Nanobody edits against an Opitutaceae gamma-glutamylcyclotransferase family protein

Target sequence: MTRLFVYGTLKRGCKNHHHIAGQTYLGEARTAGGYRLYDLGDYPGMVAAPDDRDGVTGELWEVDDRALTHLDDFEGVNEGLYLRAPINLVNTTASETASAHTYLYARATAGCAVIGTTWTE

Starting nanobody: QVQLVESGGGLVQAGGSLRLSCAASESSFIIFYMGWFRQAPGPEREFVATINISGGSTYYRNSVKGRFTISRDNAKNTVYLQMNNMKPEDTAVYYCAALAAAADDLDDNRLYWGQGTQVTVSS

The predicted pose of the binder on its target:
């Protein structure tokens, strides 16, 4: 089982949620500072942003290995669209943050609008 | 640009150890994360490990936890993958990867790849 922070279209009520819906929802979560959210058109991308202090809001899920393999494929990890990487979360238990991971956007964001802290649909 | 050069690959007996190195050279870039991926014969490249440069936090594929350790030498701009108790299923081409951005556009992160280094574990 892997703890996965999702902040975009995989969230409950968002268009791609069905890819994670069979897994275990652990609650709302927020990243520490150092991350920023971009509107990429059809989906958002979270990037490292050393000067950002607000963090990004999202959800923490516990996912099994089969689901994680599917999500990596969906997120284009092999094509370099997103990188699955460790993430620091605030206002969670130490056990929840000890193994928390996310998908960081790994392509150019030139010309894309900054979203505040939260993706909504 | 970011260039990544892997080294330390080779042949090892099952149960043995290898240490991979990935030296990053860059001009006007900041590296946020580095990591290792591997590709065995077959279509799928798989994640192995990542390290957050500023916080030092690490993440490992479950099948390598307790056997592999990723680390960084900040002075040398180099990451290492220490692989212990190796198994035949660890045989693969290992790729270094770096998530980085140009220093004049720190929000525009991209993933850069090395050329790969072969690791073969014989029984």
């Amino acid at each position: 089982m892997t703890r996965l922070f999702v902040y975009g279209t995989l969230k409950r009520g968002c268009k791609n949620h069905h890819h994670i819906a069979g897994q275990t929802y652990l609650g709302e979560a927020r990243t520490a500072g150092g991350y920023r959210l971009y509107d990429l058109g059809d989906y958002p991308g979270m990037v490292a942003a050393p000067d950002d202090r607000d963090g990004v809001t999202g959800e923490l899920w516990e996912v099994d290995d089969r689901a994680l393999t599917h999500l990596d494929d969906f997120e284009g990890v092999n094509e370099g669209l997103y990188l699955r990487a460790p993430i620091n979360l605030v206002n969670t238990t130490a056990s929840e943050t000890a193994s928390a991971h996310t998908y960081l956007y790994a392509r150019a964001t030139a010309g894309c609008a900054v979203i505040g802290t939260t993706w909504t649909e | 640009q970011v260039q990544l050069v892997e080294s330390g690959g080779g042949l090892v007996q099952a149960g043995g150890s290898l240490r991979l190195s990935c030296a990053a050279s860059e001009s006007s870039f900041i590296i946020f994360y580095m990591g290792w991926f591997r590709q065995a014969p077959g279509p799928e490249r798989e994640f192995v490990a990542t390290i957050n440069i500023s916080g030092g936090s690490t993440y490992y594929r479950n099948s390598v936890k307790g056997r592999f350790t990723i680390s960084r030498d900040n002075a040398k701009n180099t990451v290492y993958l220490q692989m212990n108790n190796m198994k035949p299923e660890d045989t693969a081409v290992y790729y270094c990867a770096a998530l980085a951005a140009a220093a004049d556009d720190l929000d525009d992160n991209r993933l850069y790849w090395g050329q790969g280094t072969q690791v073969t574990v014989s029984s």

The site spans target strands and neighboring loops and helices. At the start, binder Tyr33 lies against target Ala85, Pro86 and Leu104, binder Tyr59 meets target Arg84, and CDR3 reaches from target Arg36 to Thr109. All structures and outcomes here are computed, not measured. Numbering is sequential along each chain, with no antibody scheme, and "the parent" means the best design so far.

Candidate 1. The predicted affinity conferred by Asn109 to Ile, in CDR3, falls far below the parent's. The Asn packs against target Val47 and hydrogen-bonds to the backbone of target Ala48. An Ile side chain cannot make that bond, which may be the cost, but the candidate has no reliable pose to check.

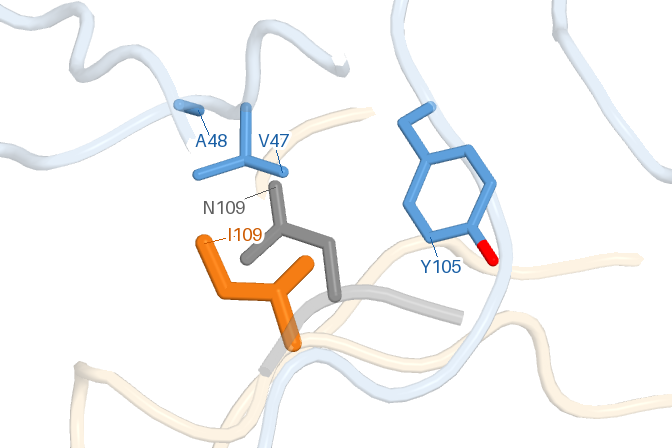
Asn109 to Ile near target Val47, Ala48 and Tyr105, with the old side chain gray, the new one orange and target residues blue. The close-ups each come from a single predicted structure, whose polar contacts are dashed; the text follows the consensus of the predictions, so the two can differ.

Candidate 2. What Asp107 to Leu and Leu111 to Phe do together, basically, is sharply reduce predicted binding. In CDR3, the Asp forms a salt bridge with target Arg36 and a hydrogen bond with target Tyr38, while Leu111 rests on target Leu83. One edit removes a charge and the other adds bulk. Either could explain why no convincing pose emerges.

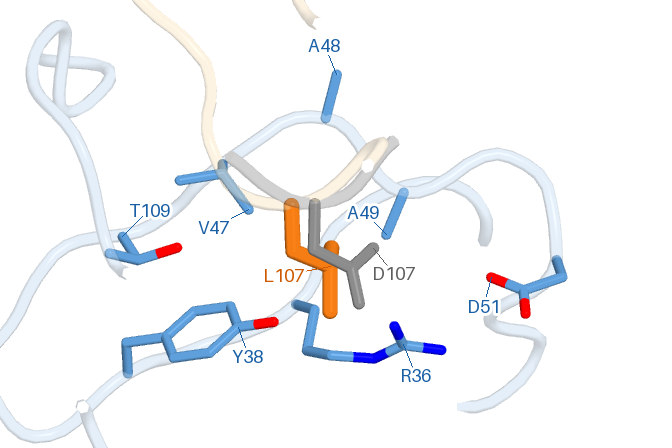
Asp107 to Leu, laid onto the parent's pose, near target Arg36, Tyr38 and Thr109.

Candidate 3. When Phe32 to Ile and Arg110 to Tyr are introduced, modelled binding is greatly weakened. The CDR1 Phe covers target Ala48 and Pro50, and the CDR3 Arg lies against target Arg107. The new pose is too uncertain to interpret, and neither edit can be singled out.

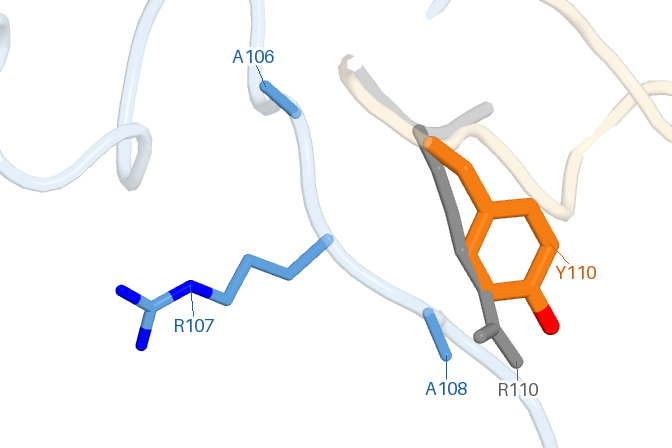
Arg110 to Tyr, laid onto the parent's pose, beside target Ala106, Arg107 and Ala108.

Candidate 4. The expected affinity with Asn52 to Gln and Arg110 to Asn exceeds the parent's. In CDR2, Asn52 only grazes target Tyr35, whereas the longer Gln hydrogen-bonds to it. Asn110 makes little contact but removes a positive charge from beside target Arg107. Either might help. Binder Asn109 also trades its bond to target Ala48 for the backbone of target Tyr105 and Arg107, and binder Asp107 loses its salt bridge. Both edits carry forward.

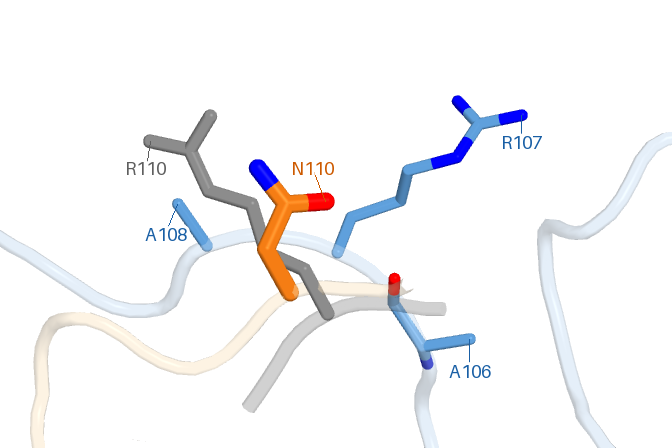
Arg110 to Asn beside target Ala106, Arg107 and Ala108.

Candidate 5. What Leu106 to Thr does, basically, is boost predicted binding. This CDR3 Leu touches target Ala49 and Pro50, and the smaller Thr keeps only Pro50. Binder Asp107 regains its salt bridge to target Arg36, though it now sits near the like-charged target Asp51, and the recently gained bonds of binder Asn109 disappear. Perhaps less bulk lets the loop settle better. This becomes the parent.

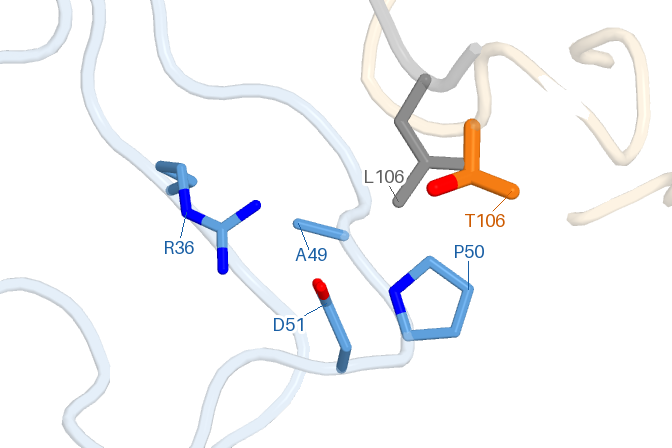
Leu106 to Thr near target Arg36, Ala49, Pro50 and Asp51.

Candidate 6. When Leu111 to Tyr is introduced, computed binding is much weaker. The Leu fits against target Gly80 and Ala106. The Tyr hydrogen-bonds to the Ala106 backbone but packs against target Arg107 instead, and the pose shifts. Binder Tyr33 loses its bonds to target Tyr35 and the Pro86 backbone, suggesting that the ring does not fit without moving the nanobody.

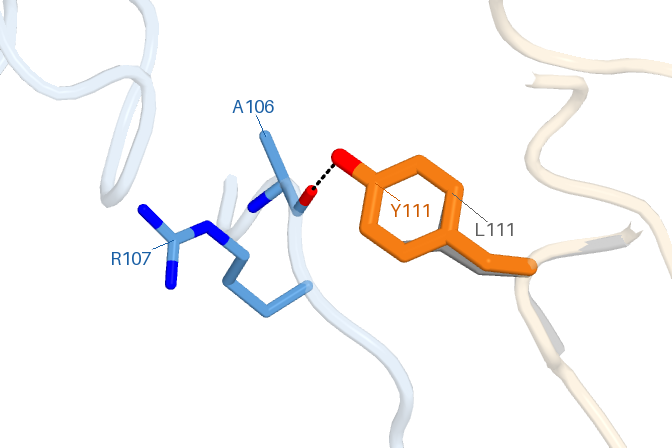
Leu111 to Tyr by target Ala106 and Arg107, with the parent laid onto the candidate's pose.

Candidate 7. The predicted affinity conferred by Leu99 to Met, in CDR3, trails the parent's badly. Both side chains touch the hydrophobic patch of target Leu83, Leu104 and Ala106, so the local contacts don't explain it. Further along the loop, binder Asp107 and Asp108 lose packing against target Arg36 and Ala108, respectively. Branched Leu may hold the loop better than flexible Met.

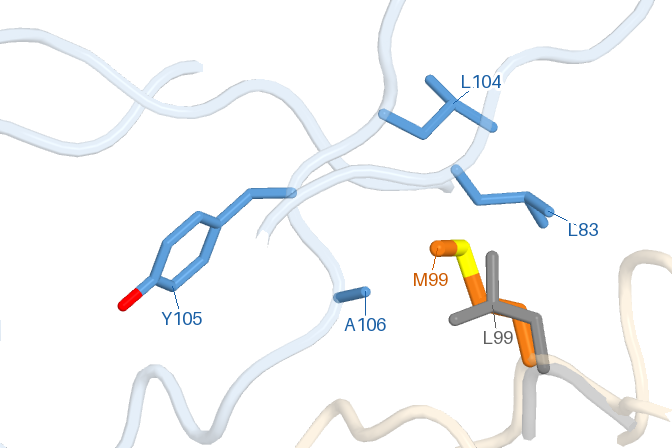
Leu99 to Met against target Leu83, Leu104 and Ala106.

Candidate 8. What Ser57 to Lys and Leu111 to Ile do, basically, is cut expected binding steeply. In CDR2, the Lys keeps the Ser's contact with target Pro86 and adds hydrogen bonds to target Asn88 and the Ile87 backbone. The Ile keeps target Ala106 but loses Gly80. Binder Phe47 also loses its backbone bond to target Asn78, and binder Thr106 leaves target Pro50. The new bonds apparently don't cover the losses.

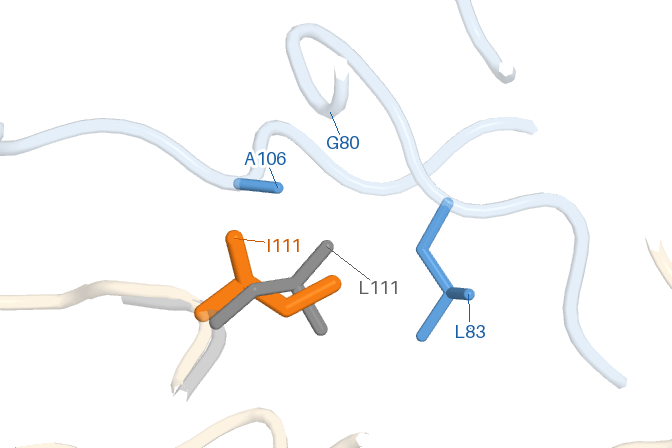
Leu111 to Ile near target Gly80, Leu83 and Ala106.

Candidate 9. When Ser57 to Ala and Leu111 to Ile go in, predicted binding is weakened. Both positions keep their contacts, and only binder Asn110's bond to the target Ala108 backbone is lost, so the cause is unclear. The drop is smaller than in candidate 8, which shares the Ile, suggesting that Lys suits position 57 less than Ala does.

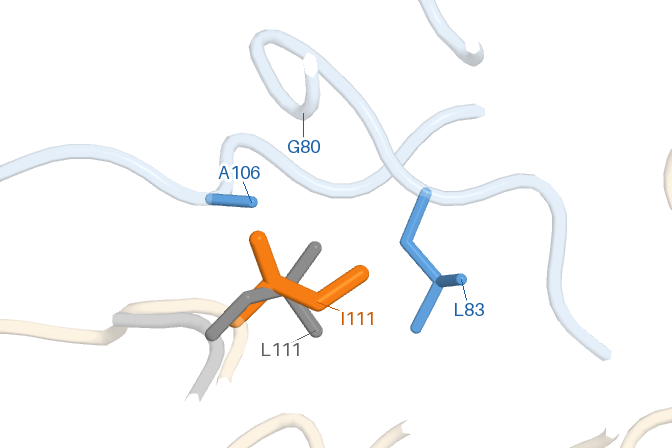
Leu111 to Ile, in the candidate with Ala57, near target Gly80, Leu83 and Ala106.

Candidate 10. The modelled affinity conferred by Ser57 to Asp alone trails the parent's. The Asp still touches target Pro86, but binder Thr50 loses its hydrogen bond to the target Arg84 backbone. A charge beside a nonpolar proline, with no partner, is plausibly a poor trade.

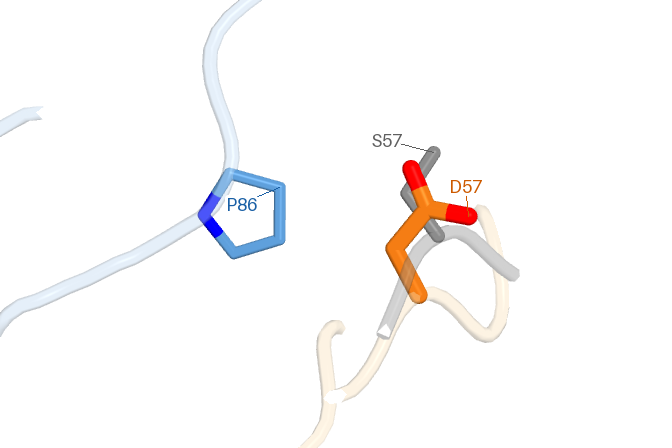
Ser57 to Asp against target Pro86.

Candidate 11. What Tyr33 to Leu and Ser57 to Asp do, basically, is greatly reduce predicted binding. The CDR1 Tyr packs across target Leu83, Ala85, Pro86 and Leu104 while hydrogen-bonding to target Tyr35 and the Pro86 backbone. Leu has neither the ring nor the hydroxyl, and no dependable pose is found. Asp57 alone costs less, so losing the Tyr probably adds real damage.

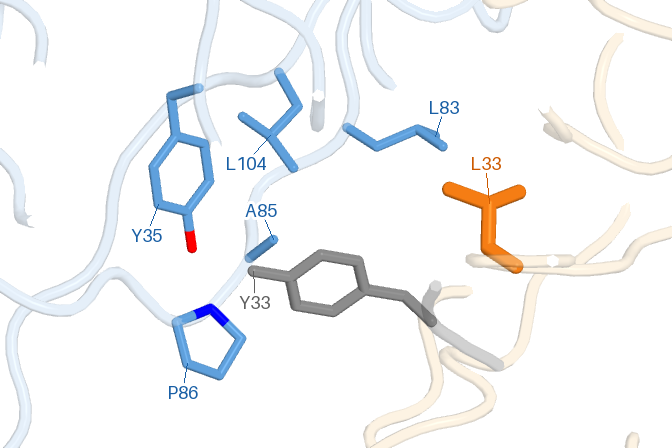
Tyr33 to Leu, laid onto the parent's pose, among target Tyr35, Leu83, Ala85, Pro86 and Leu104.

Candidate 12. When Tyr59 to Ser is introduced in CDR2, predicted binding is greatly improved. The Tyr lies against target Arg84 and His101 and hydrogen-bonds to the Arg. The Ser bonds to both and touches target Ala85. Binder Tyr60 and Asn62 gain backbone-mediated bonds to target Arg84 and Asp65, respectively. Removing the ring seems to let this edge draw closer. This becomes the parent.

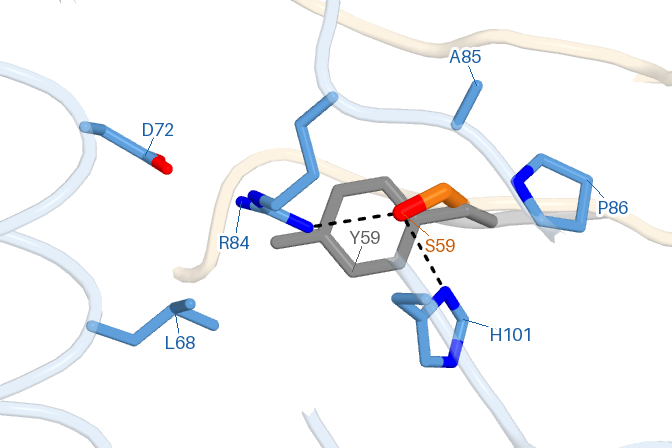
Tyr59 to Ser near target Arg84, Ala85 and His101.

Candidate 13. The expected affinity with Phe32 to His and Leu111 to Asn is far below the parent's. The His still covers target Ala48 and Pro50, while the Asn keeps target Ala106 but loses Gly80. Binder Thr106 again leaves target Pro50. Both edits put polar groups on nonpolar surface, a likely cost that can't be divided between them.

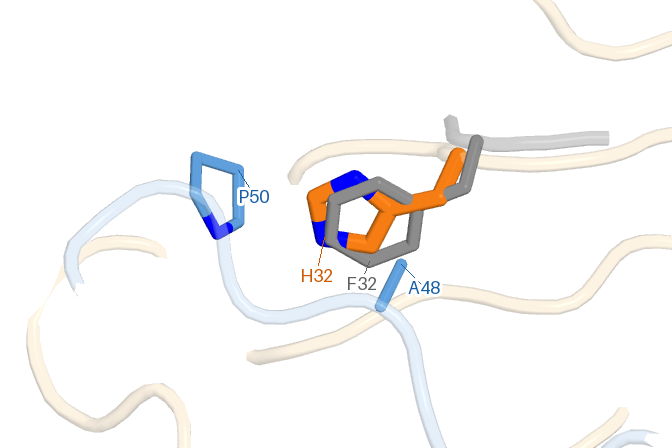
Phe32 to His against target Ala48 and Pro50.

Candidate 14. What Asn109 to Ile does on the current parent, basically, is reduce computed binding. The Ile keeps target Val47 but loses the Asn's packing and backbone hydrogen bond at target Ala48. Binder Gln52 loses a bond to target Asn88, and binder Asp107 packs less well. As in candidate 1, the amide seems to matter.

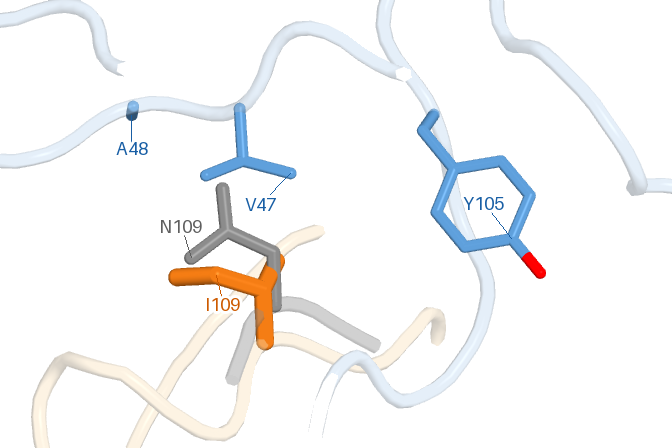
Asn109 to Ile near target Val47, Ala48 and Tyr105.

Candidate 15. When Thr50 to Arg is introduced in CDR2, modelled binding is severely weakened. The Thr touches target Leu83 and hydrogen-bonds to the target Arg84 backbone. A long, positive side chain probably crowds that spot, though without a trustworthy pose this remains a guess.

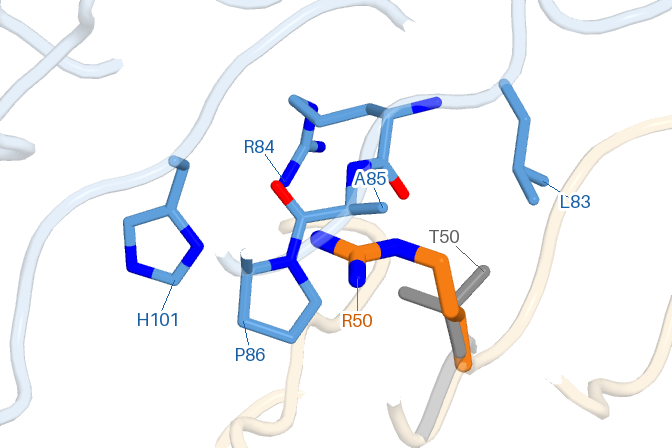
Thr50 to Arg, laid onto the parent's pose, near target Leu83, Arg84 and Ala85.

Candidate 16. The predicted affinity conferred by Asp108 to Leu, in CDR3, about equals the parent's. The Asp touches target Ala108 and bonds to the target Thr109 backbone, while the Leu makes no lasting contact. Binder Asp107 loses its salt bridge, but binder Thr106 gains bonds to target Tyr38 and Thr109, which may compensate. The parent stays.

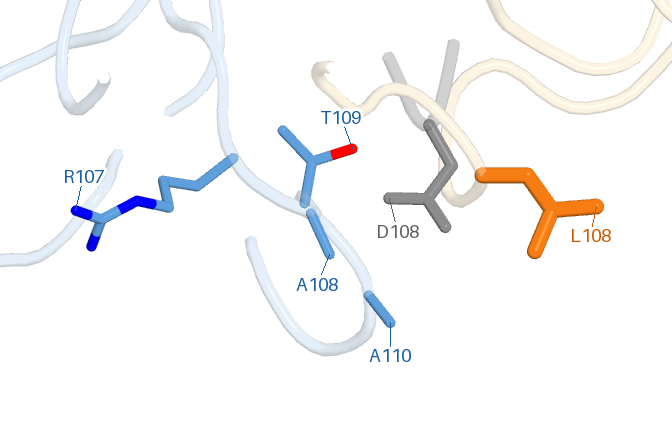
Asp108 to Leu near target Arg107, Ala108 and Thr109.

The best design is candidate 12, combining Asn52 to Gln, Tyr59 to Ser, Leu106 to Thr and Arg110 to Asn. It has a confidently modelled interface and is predicted to bind far better than the start.

Final nanobody: QVQLVESGGGLVQAGGSLRLSCAASESSFIIFYMGWFRQAPGPEREFVATIQISGGSTSYRNSVKGRFTISRDNAKNTVYLQMNNMKPEDTAVYYCAALAAAADDTDDNNLYWGQGTQVTVSS

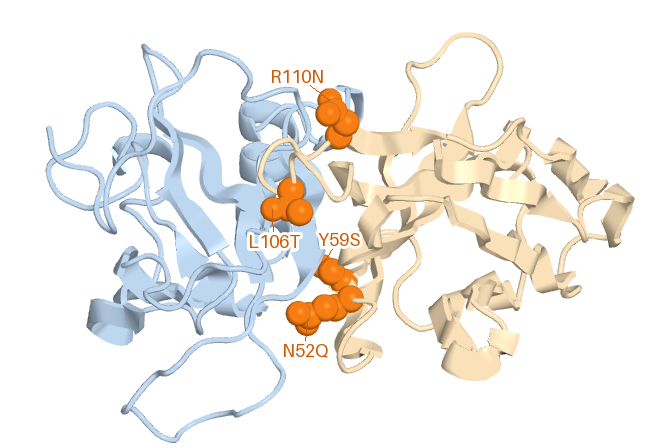
The final complex, with the target pale blue, the binder pale orange and side chains that differ from the start as orange spheres.

So what does this target want? The predictions favor binder Tyr33 and Leu99 on the hydrophobic patch around target Leu83 and Leu104, and Leu111 against target Gly80 and Ala106. Along target Arg84 to Pro86, they favor small hydroxyl side chains: binder Thr50, Ser57 and especially Ser59. In CDR3 they favor Thr106 and the amide of Asn109, while position 108 tolerates Leu. Binder Gln52 and Asn110 are supported only as a pair. Binder Phe32 and Asp107 look worth keeping, though neither is edited alone.

The predictions argue against rings at binder positions 59 and 111, charges at 50 and 57, Met at 99 and Ile at 109. An edit that keeps or adds local contacts can still lower predicted affinity, so check what it does to the rest of the interface.